The target was a bacterial aspartate ammonia-lyase.

Target sequence: MKISSNLTGIAGAHYVSAILSQKGFIAMLTSRNTKGIDILVSSENSFKSVGIQIKANRDSRRKGWLLSKKDENIESENLIYCFVNLKANELPDVYIVPSQLVAKTLKEEYQIWLNTPGKKGQARNDNPMRMFFANDEQLNKWEIIENLII

Starting nanobody (numbered sequentially, like the target): QVQLVESGGGSVQAGGSLRLSCVASGDTRYILSFGWFRQAPGKEREGVAALLQFVGRTYYADSVKGRFTVSLDNAKNTVYLQMNSLKPEDTALYYCAASLVYALPKLDPSKAKYWGQGTQVTVSA

The two are predicted to dock like this:
Amino acid sequence: MKISSNLTGIAGAHYVSAILSQKGFIAMLTSRNTKGIDILVSSENSFKSVGIQIKANRDSRRKGWLLSKKDENIESENLIYCFVNLKANELPDVYIVPSQLVAKTLKEEYQIWLNTPGKKGQARNDNPMRMFFANDEQLNKWEIIENLII
Amino acid sequence: QVQLVESGGGSVQAGGSLRLSCVASGDTRYILSFGWFRQAPGKEREGVAALLQFVGRTYYADSVKGRFTVSLDNAKNTVYLQMNSLKPEDTALYYCAASLVYALPKLDPSKAKYWGQGTQVTVSA
């Protein structure tokens, strides 16, 4: 059974919320009108909280997620991206990346792409599309979220 | 793939100050925390200070709070440890460490992925 793009995002958010809840954190899914934050995470023993933005895809071998120019400008000390790769018969992979690192990575890689002519020497045109490619060093690093709350 | 090189150690009388530097080179993009650790002769390596990149949080061992300050110069990929009001018990070999996660807030040396070679600090009475 194939998962639709809408259900892909829902599955990603529920998976991350379940993992954080199992680890003993209060993980609250936000309403559909709360832009830029899909999960609010806190602790029973702390007043600190972390916002999580979920980006989910399916069976991406390159660990790539579609983002936009807006993501270059989201730099919050308390906002973390969880990039979720849903797999058919395996548990999802989750890459956990601070929003400031995402923004920096997107800016740097887009400028390189923009300044690199195409295969036929053609100039690149500015556009709003961005792609984030995760690094294996970011896989399942839940302590990035945990150590911001405790 | 990440190299850490400390400098700035030396000898100083009690009450004096020193500033240690740690230059990070190589593939530093994924470093999320830096730490300073120290080891005195006959003792175990202990955490001194930590800094979380991007979020601006710093952590200190109780023995150095108010005397030591950790900072980062992103343009130079250099982490500093400013040590003021030095005491003889601060005498140790000081190590810079780095981690790819926010793991160093508890000053646990097992969570560091990269280590420098160390720089000696000696504080005479």

All structures and binding effects are model predictions; nothing was assayed.

The first variant, R29F with L100N, ranked far worse than the starting design. In CDR1, R29 had lain against target L101 and formed a salt bridge with E109, while CDR3 residue L100 had touched target E137. Phenylalanine cannot form that bridge, but the variant had no reliable pose in which to trace the cause.

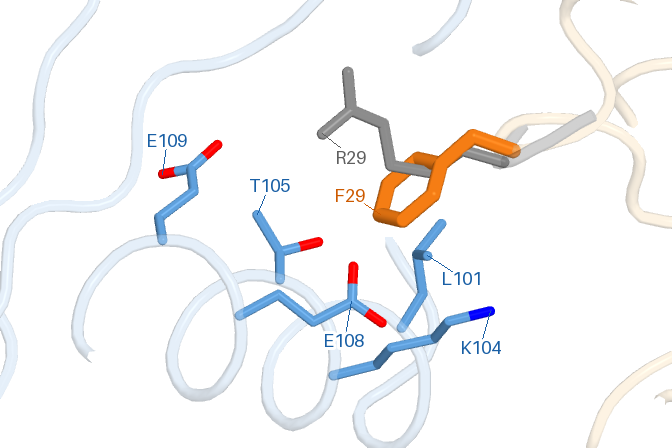
R29F near target L101 and E109, with the old side chain gray, the new one orange and target residues blue. Dashes in these pictures mark polar contacts in a single prediction; the description keeps to bonds found in a majority of the models.

Combining V55Y, Y102W, A103N and P105A gave a far poorer predicted binder than the start. V55 in CDR2 had contacted target E77 and L148, and Y102 in CDR3 had covered target P98, I144 and L148; A103 and P105 only grazed target N147. Larger rings may have crowded this hydrophobic patch, although the complex was too uncertain to tell.

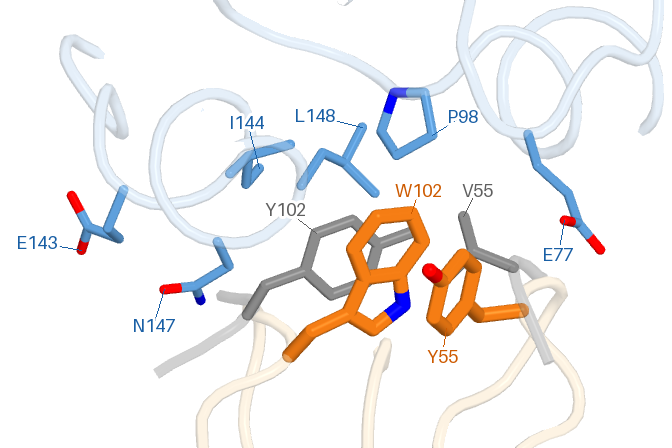
Y102W and V55Y with target E77, P98, I144 and L148.

A variant carrying R29N, Y30K, R57K and L100V ranked far worse than the start and could not be placed reliably. Y30 had rested against target N135 and Q138, and R57 had hydrogen-bonded to target N78 and the L148 backbone. Lysine lacks both the tyrosine ring and arginine's branched hydrogen-bonding head, so either replacement could have contributed.

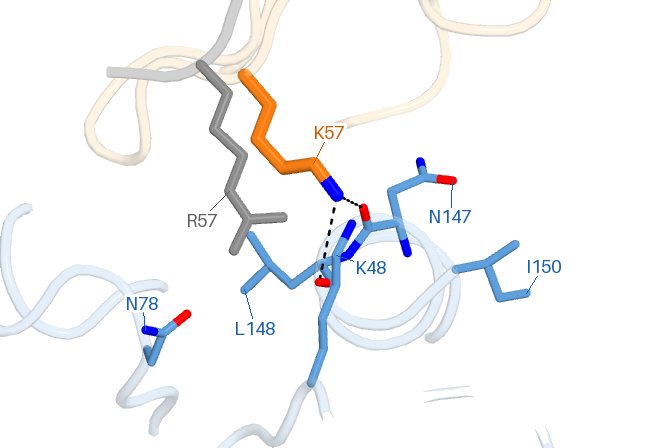
R57K with target K48, N78 and L148.

Y30T, F54E, R57W and V101M together also ranked far worse, leaving the starting design as the current lead. F54 in CDR2 had lain against target Q100 and L101, and binder V101 against target K141, E143 and I144. No dependable pose emerged, but a charge beside a leucine and the loss of R57's hydrogen bonds were plausible costs.

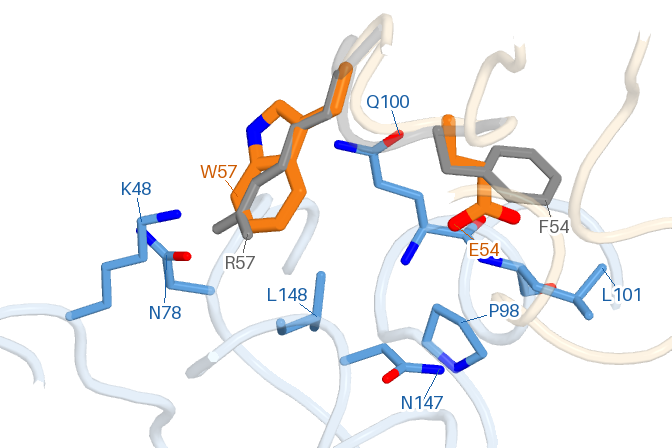
R57W and F54E, overlaid on the starting pose, with target N78, Q100, L101 and L148.

With R29F, S99D and L100N, the nanobody was a far better predicted binder and became the current lead. F29 gave up the salt bridge but contacted target L101 and T105, and the N100 amide hydrogen-bonded to target E137. Binder Y30 also reached E137, and the V101 backbone bonded to target N147. Only S99D separated this variant from the first, so it made the difference in this background. D99 had no persistent target contact; an effect on CDR3 shape was possible but unproven.

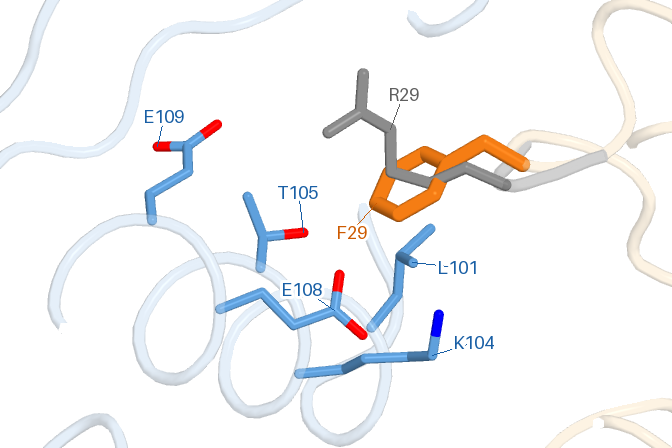
R29F with target L101, T105 and E109.

Adding F54L, V55R, N100H and V101L produced a variant that ranked far worse than the current lead. H100 and binder L101 preserved their predecessors' contacts, and R55 hydrogen-bonded to target N78 and the E77 backbone. However, L54 no longer reached target L101, R57 lost its bond to N78, and Y30 lost one to N135. The new arginine may have displaced the existing one.

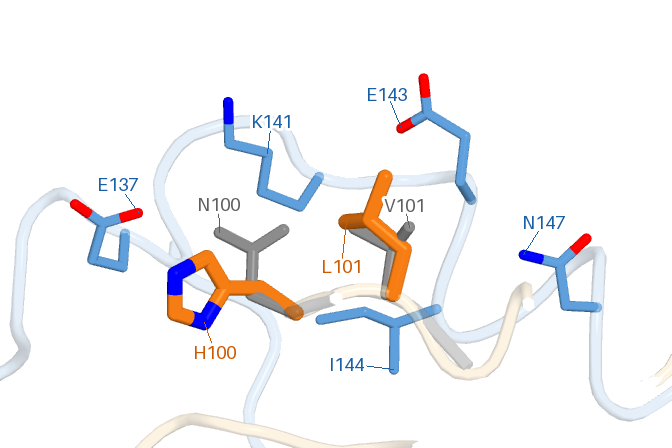
V101L and N100H with target E137, K141, E143 and I144.

The combination of F54E, V55H, V101N and Y102H was a far poorer predicted binder. Each mutation made an interface side chain more polar, including those facing target P98, L101 and I144. Weaker hydrophobic burial was a likely explanation, though there was no trustworthy pose to confirm it.

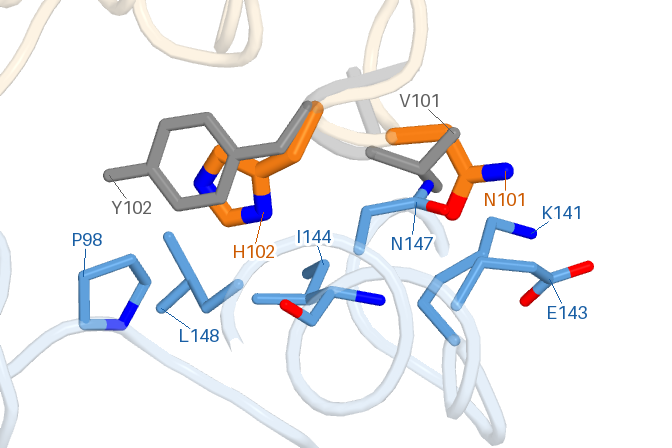
Y102H and V101N, overlaid on the lead's pose, with target P98, I144, N147 and L148.

F54V, V55R and N100K ranked worse than the current lead. R55 and R57 formed salt bridges with target E77, as did K100 with target E137. Yet the smaller V54 lost target L101, and R57 left N78 and the L148 backbone. Exposed charge pairs apparently did not compensate for those losses.

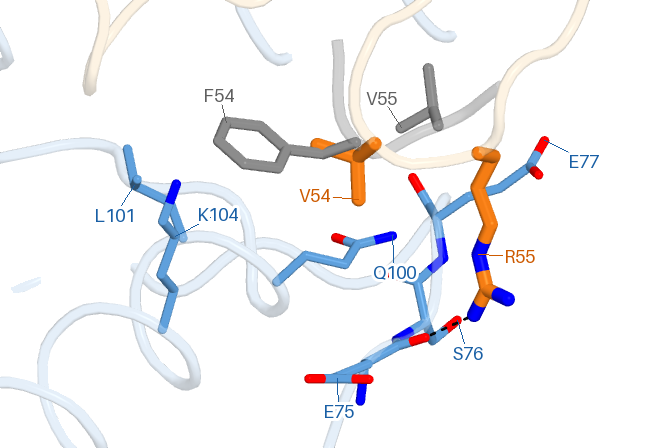
V55R and F54V with target E77, Q100 and L101.

L32Y with K113D yielded a poorer predicted binder. L32 in CDR1 had fitted against target P98 and I144, and K113 in CDR3 had paired with target E137. Neither replacement held a lasting contact, and N100 also lost its bond to E137. Tyrosine may have been too bulky, while aspartate cannot form a salt bridge with glutamate.

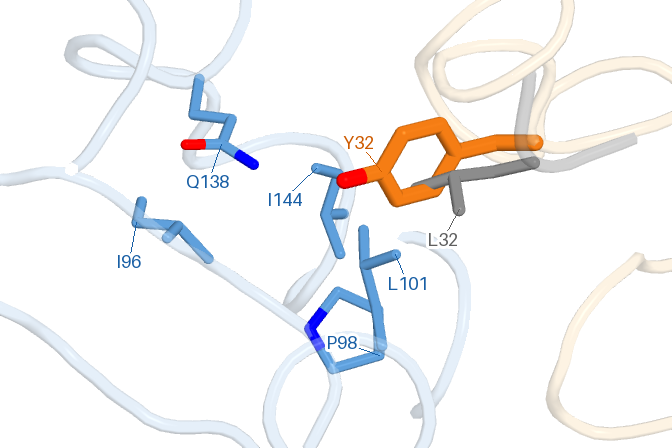
L32Y with target P98, L101 and I144.

The variant with F29Y and V101L ranked better and became the current lead. Y29 kept the ring's contacts with target L101 and T105 and added a hydrogen bond to T105, a possible source of the gain. Binder L101 retained target K141, E143 and N147 but lost I144, and the bond from N100 to target E137 disappeared.

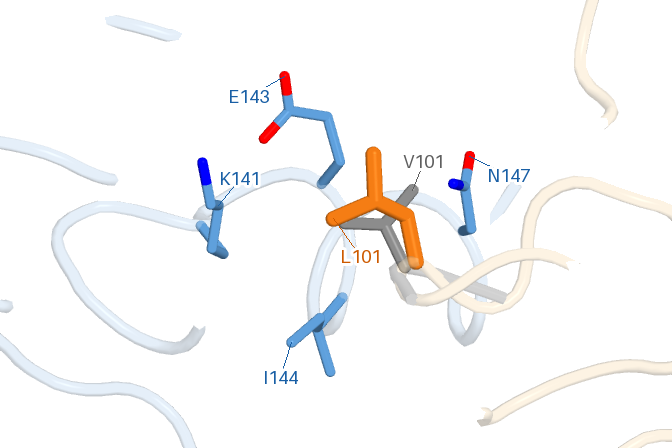
V101L with target K141, E143, I144 and N147.

L52V and F54R together ranked far worse, with no credible pose. In CDR2, L52 had only brushed target L148, whereas F54 had engaged target Q100 and L101. Trading the ring for a flexible, charged chain seemed the likelier cause, but the mutations were not separated.

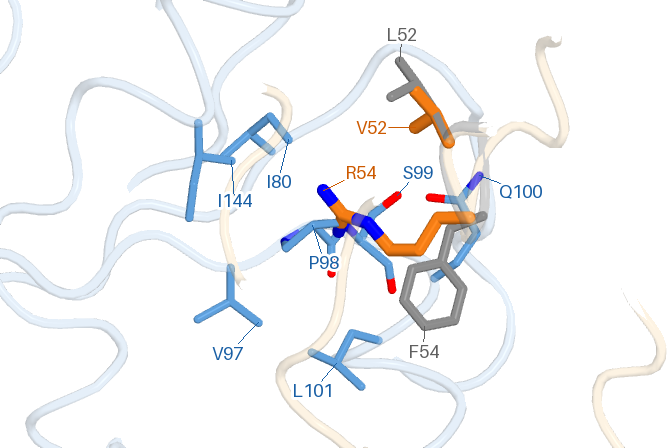
F54R and L52V, overlaid on the lead's pose, with target P98, Q100 and L101.

Introducing Y29R, S33A, L101V and P105K gave a better predicted binder, which became the current lead. Positions 29 and 101 thereby returned to their starting residues: R29 only skimmed target L101, while V101 regained target I144. N100 bonded to target E137 again, although F54 lost its backbone bond to Q100. A33, like the serine, stayed out of regular contact. Where proline had made no stable contact, K105 lay along target N147 and hydrogen-bonded to the N147 and I150 backbones. This CDR3 anchor may have outweighed the nearby like charge of target K48.

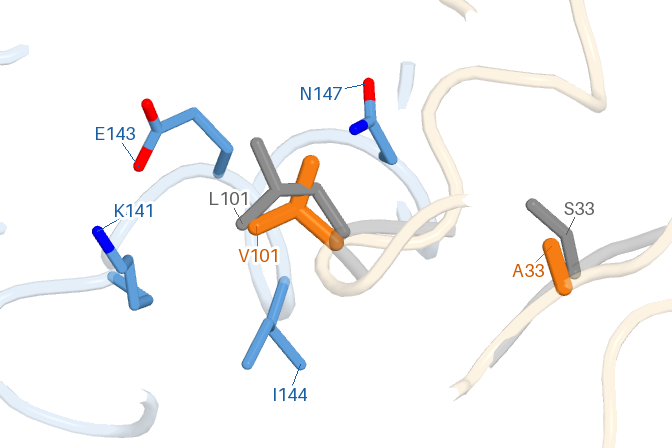
L101V and S33A, with target K141, E143, I144 and N147.

A variant with L52V, G56K, Y59F and V101I ranked worse. I101 reproduced the valine's contacts, and none of the new CDR2 residues consistently touched the target. However, V55 lost target L148, and R57 lost its bonds to N78 and the L148 backbone. Replacing the flexible glycine between them may have reshaped the loop.

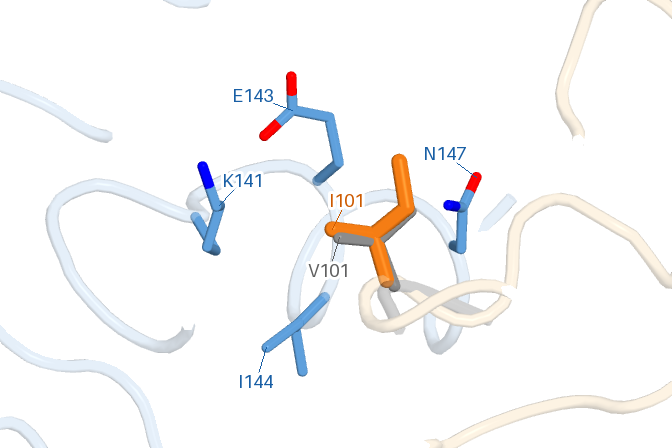
V101I with target K141, E143, I144 and N147.

L32F, F54S and V55T made a far poorer predicted binder. F32 extended the leucine's contacts to target L101 and Q138, but S54 lost target L101 and T55 shifted from L148 to E77. R57 again exchanged its hydrogen bonds for a salt bridge with E77, and Y30 lost its bond to target N135. Broader CDR1 contact apparently could not offset these changes.

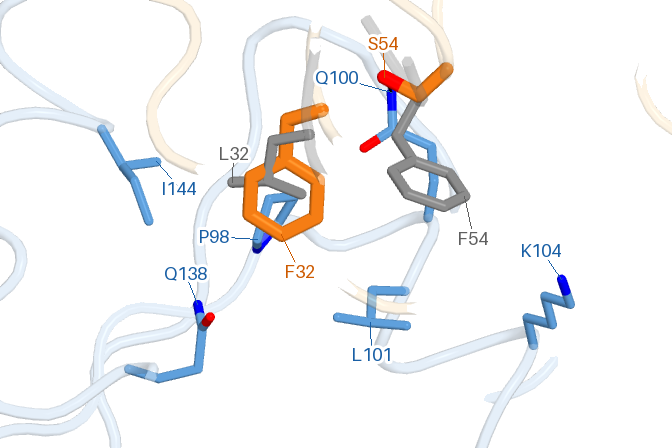
L32F and F54S with target P98, Q100, L101 and I144.

R29F, Q53R and L107G ranked far worse than the current lead. F29 sat more firmly against target L101, and F54 recovered its backbone bond to Q100. Positions 53 and 107 had no lasting target contact before or after, so the contacts did not explain the decline.

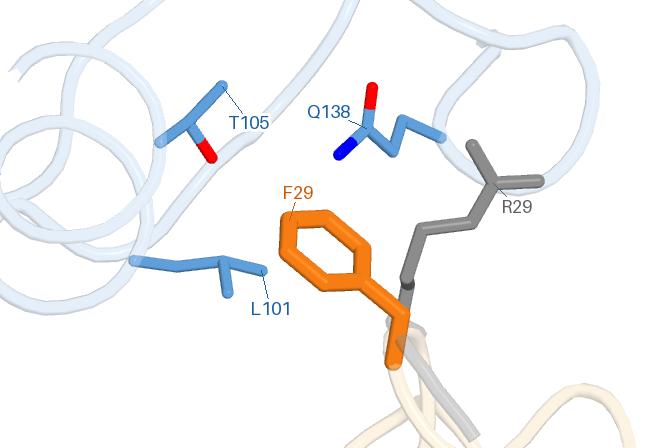
R29F with target L101, T105 and Q138.

The best design was therefore the lead that introduced K105, differing from the start by S33A, S99D, L100N and P105K. It ranked far better than the start and had a confidently predicted interface.

Final sequence: QVQLVESGGGSVQAGGSLRLSCVASGDTRYILAFGWFRQAPGKEREGVAALLQFVGRTYYADSVKGRFTVSLDNAKNTVYLQMNSLKPEDTALYYCAADNVYALKKLDPSKAKYWGQGTQVTVSA

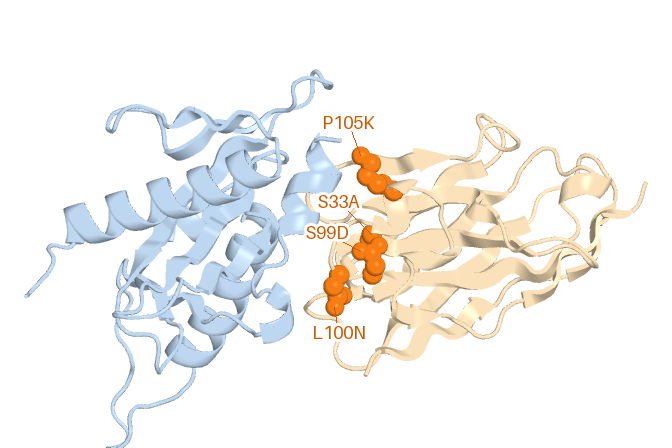
The final complex, with the target pale blue, the binder pale orange and side chains differing from the start as orange spheres.

Overall, the predictions favored hydrophobic cover of target P98, L101, I144 and L148, supplied by binder L32, F54, V55 and Y102, with a medium aliphatic residue at binder position 101. Around this core they favored hydrogen-bond donors: Y30 for target N135, R57 for N78 and the L148 backbone, N100 for E137, and K105 for the N147 and I150 backbones. K113 supplied a positive partner for E137, and D99 helped without steady contact. Position 29 accommodated arginine or an aromatic ring in successive leads. The predictions argued against replacing F54, putting bulky or polar residues at binder positions 32, 55 and 102, or disturbing R57's hydrogen bonds, even for a new salt bridge. Because mutations came in groups, these preferences remain inferences.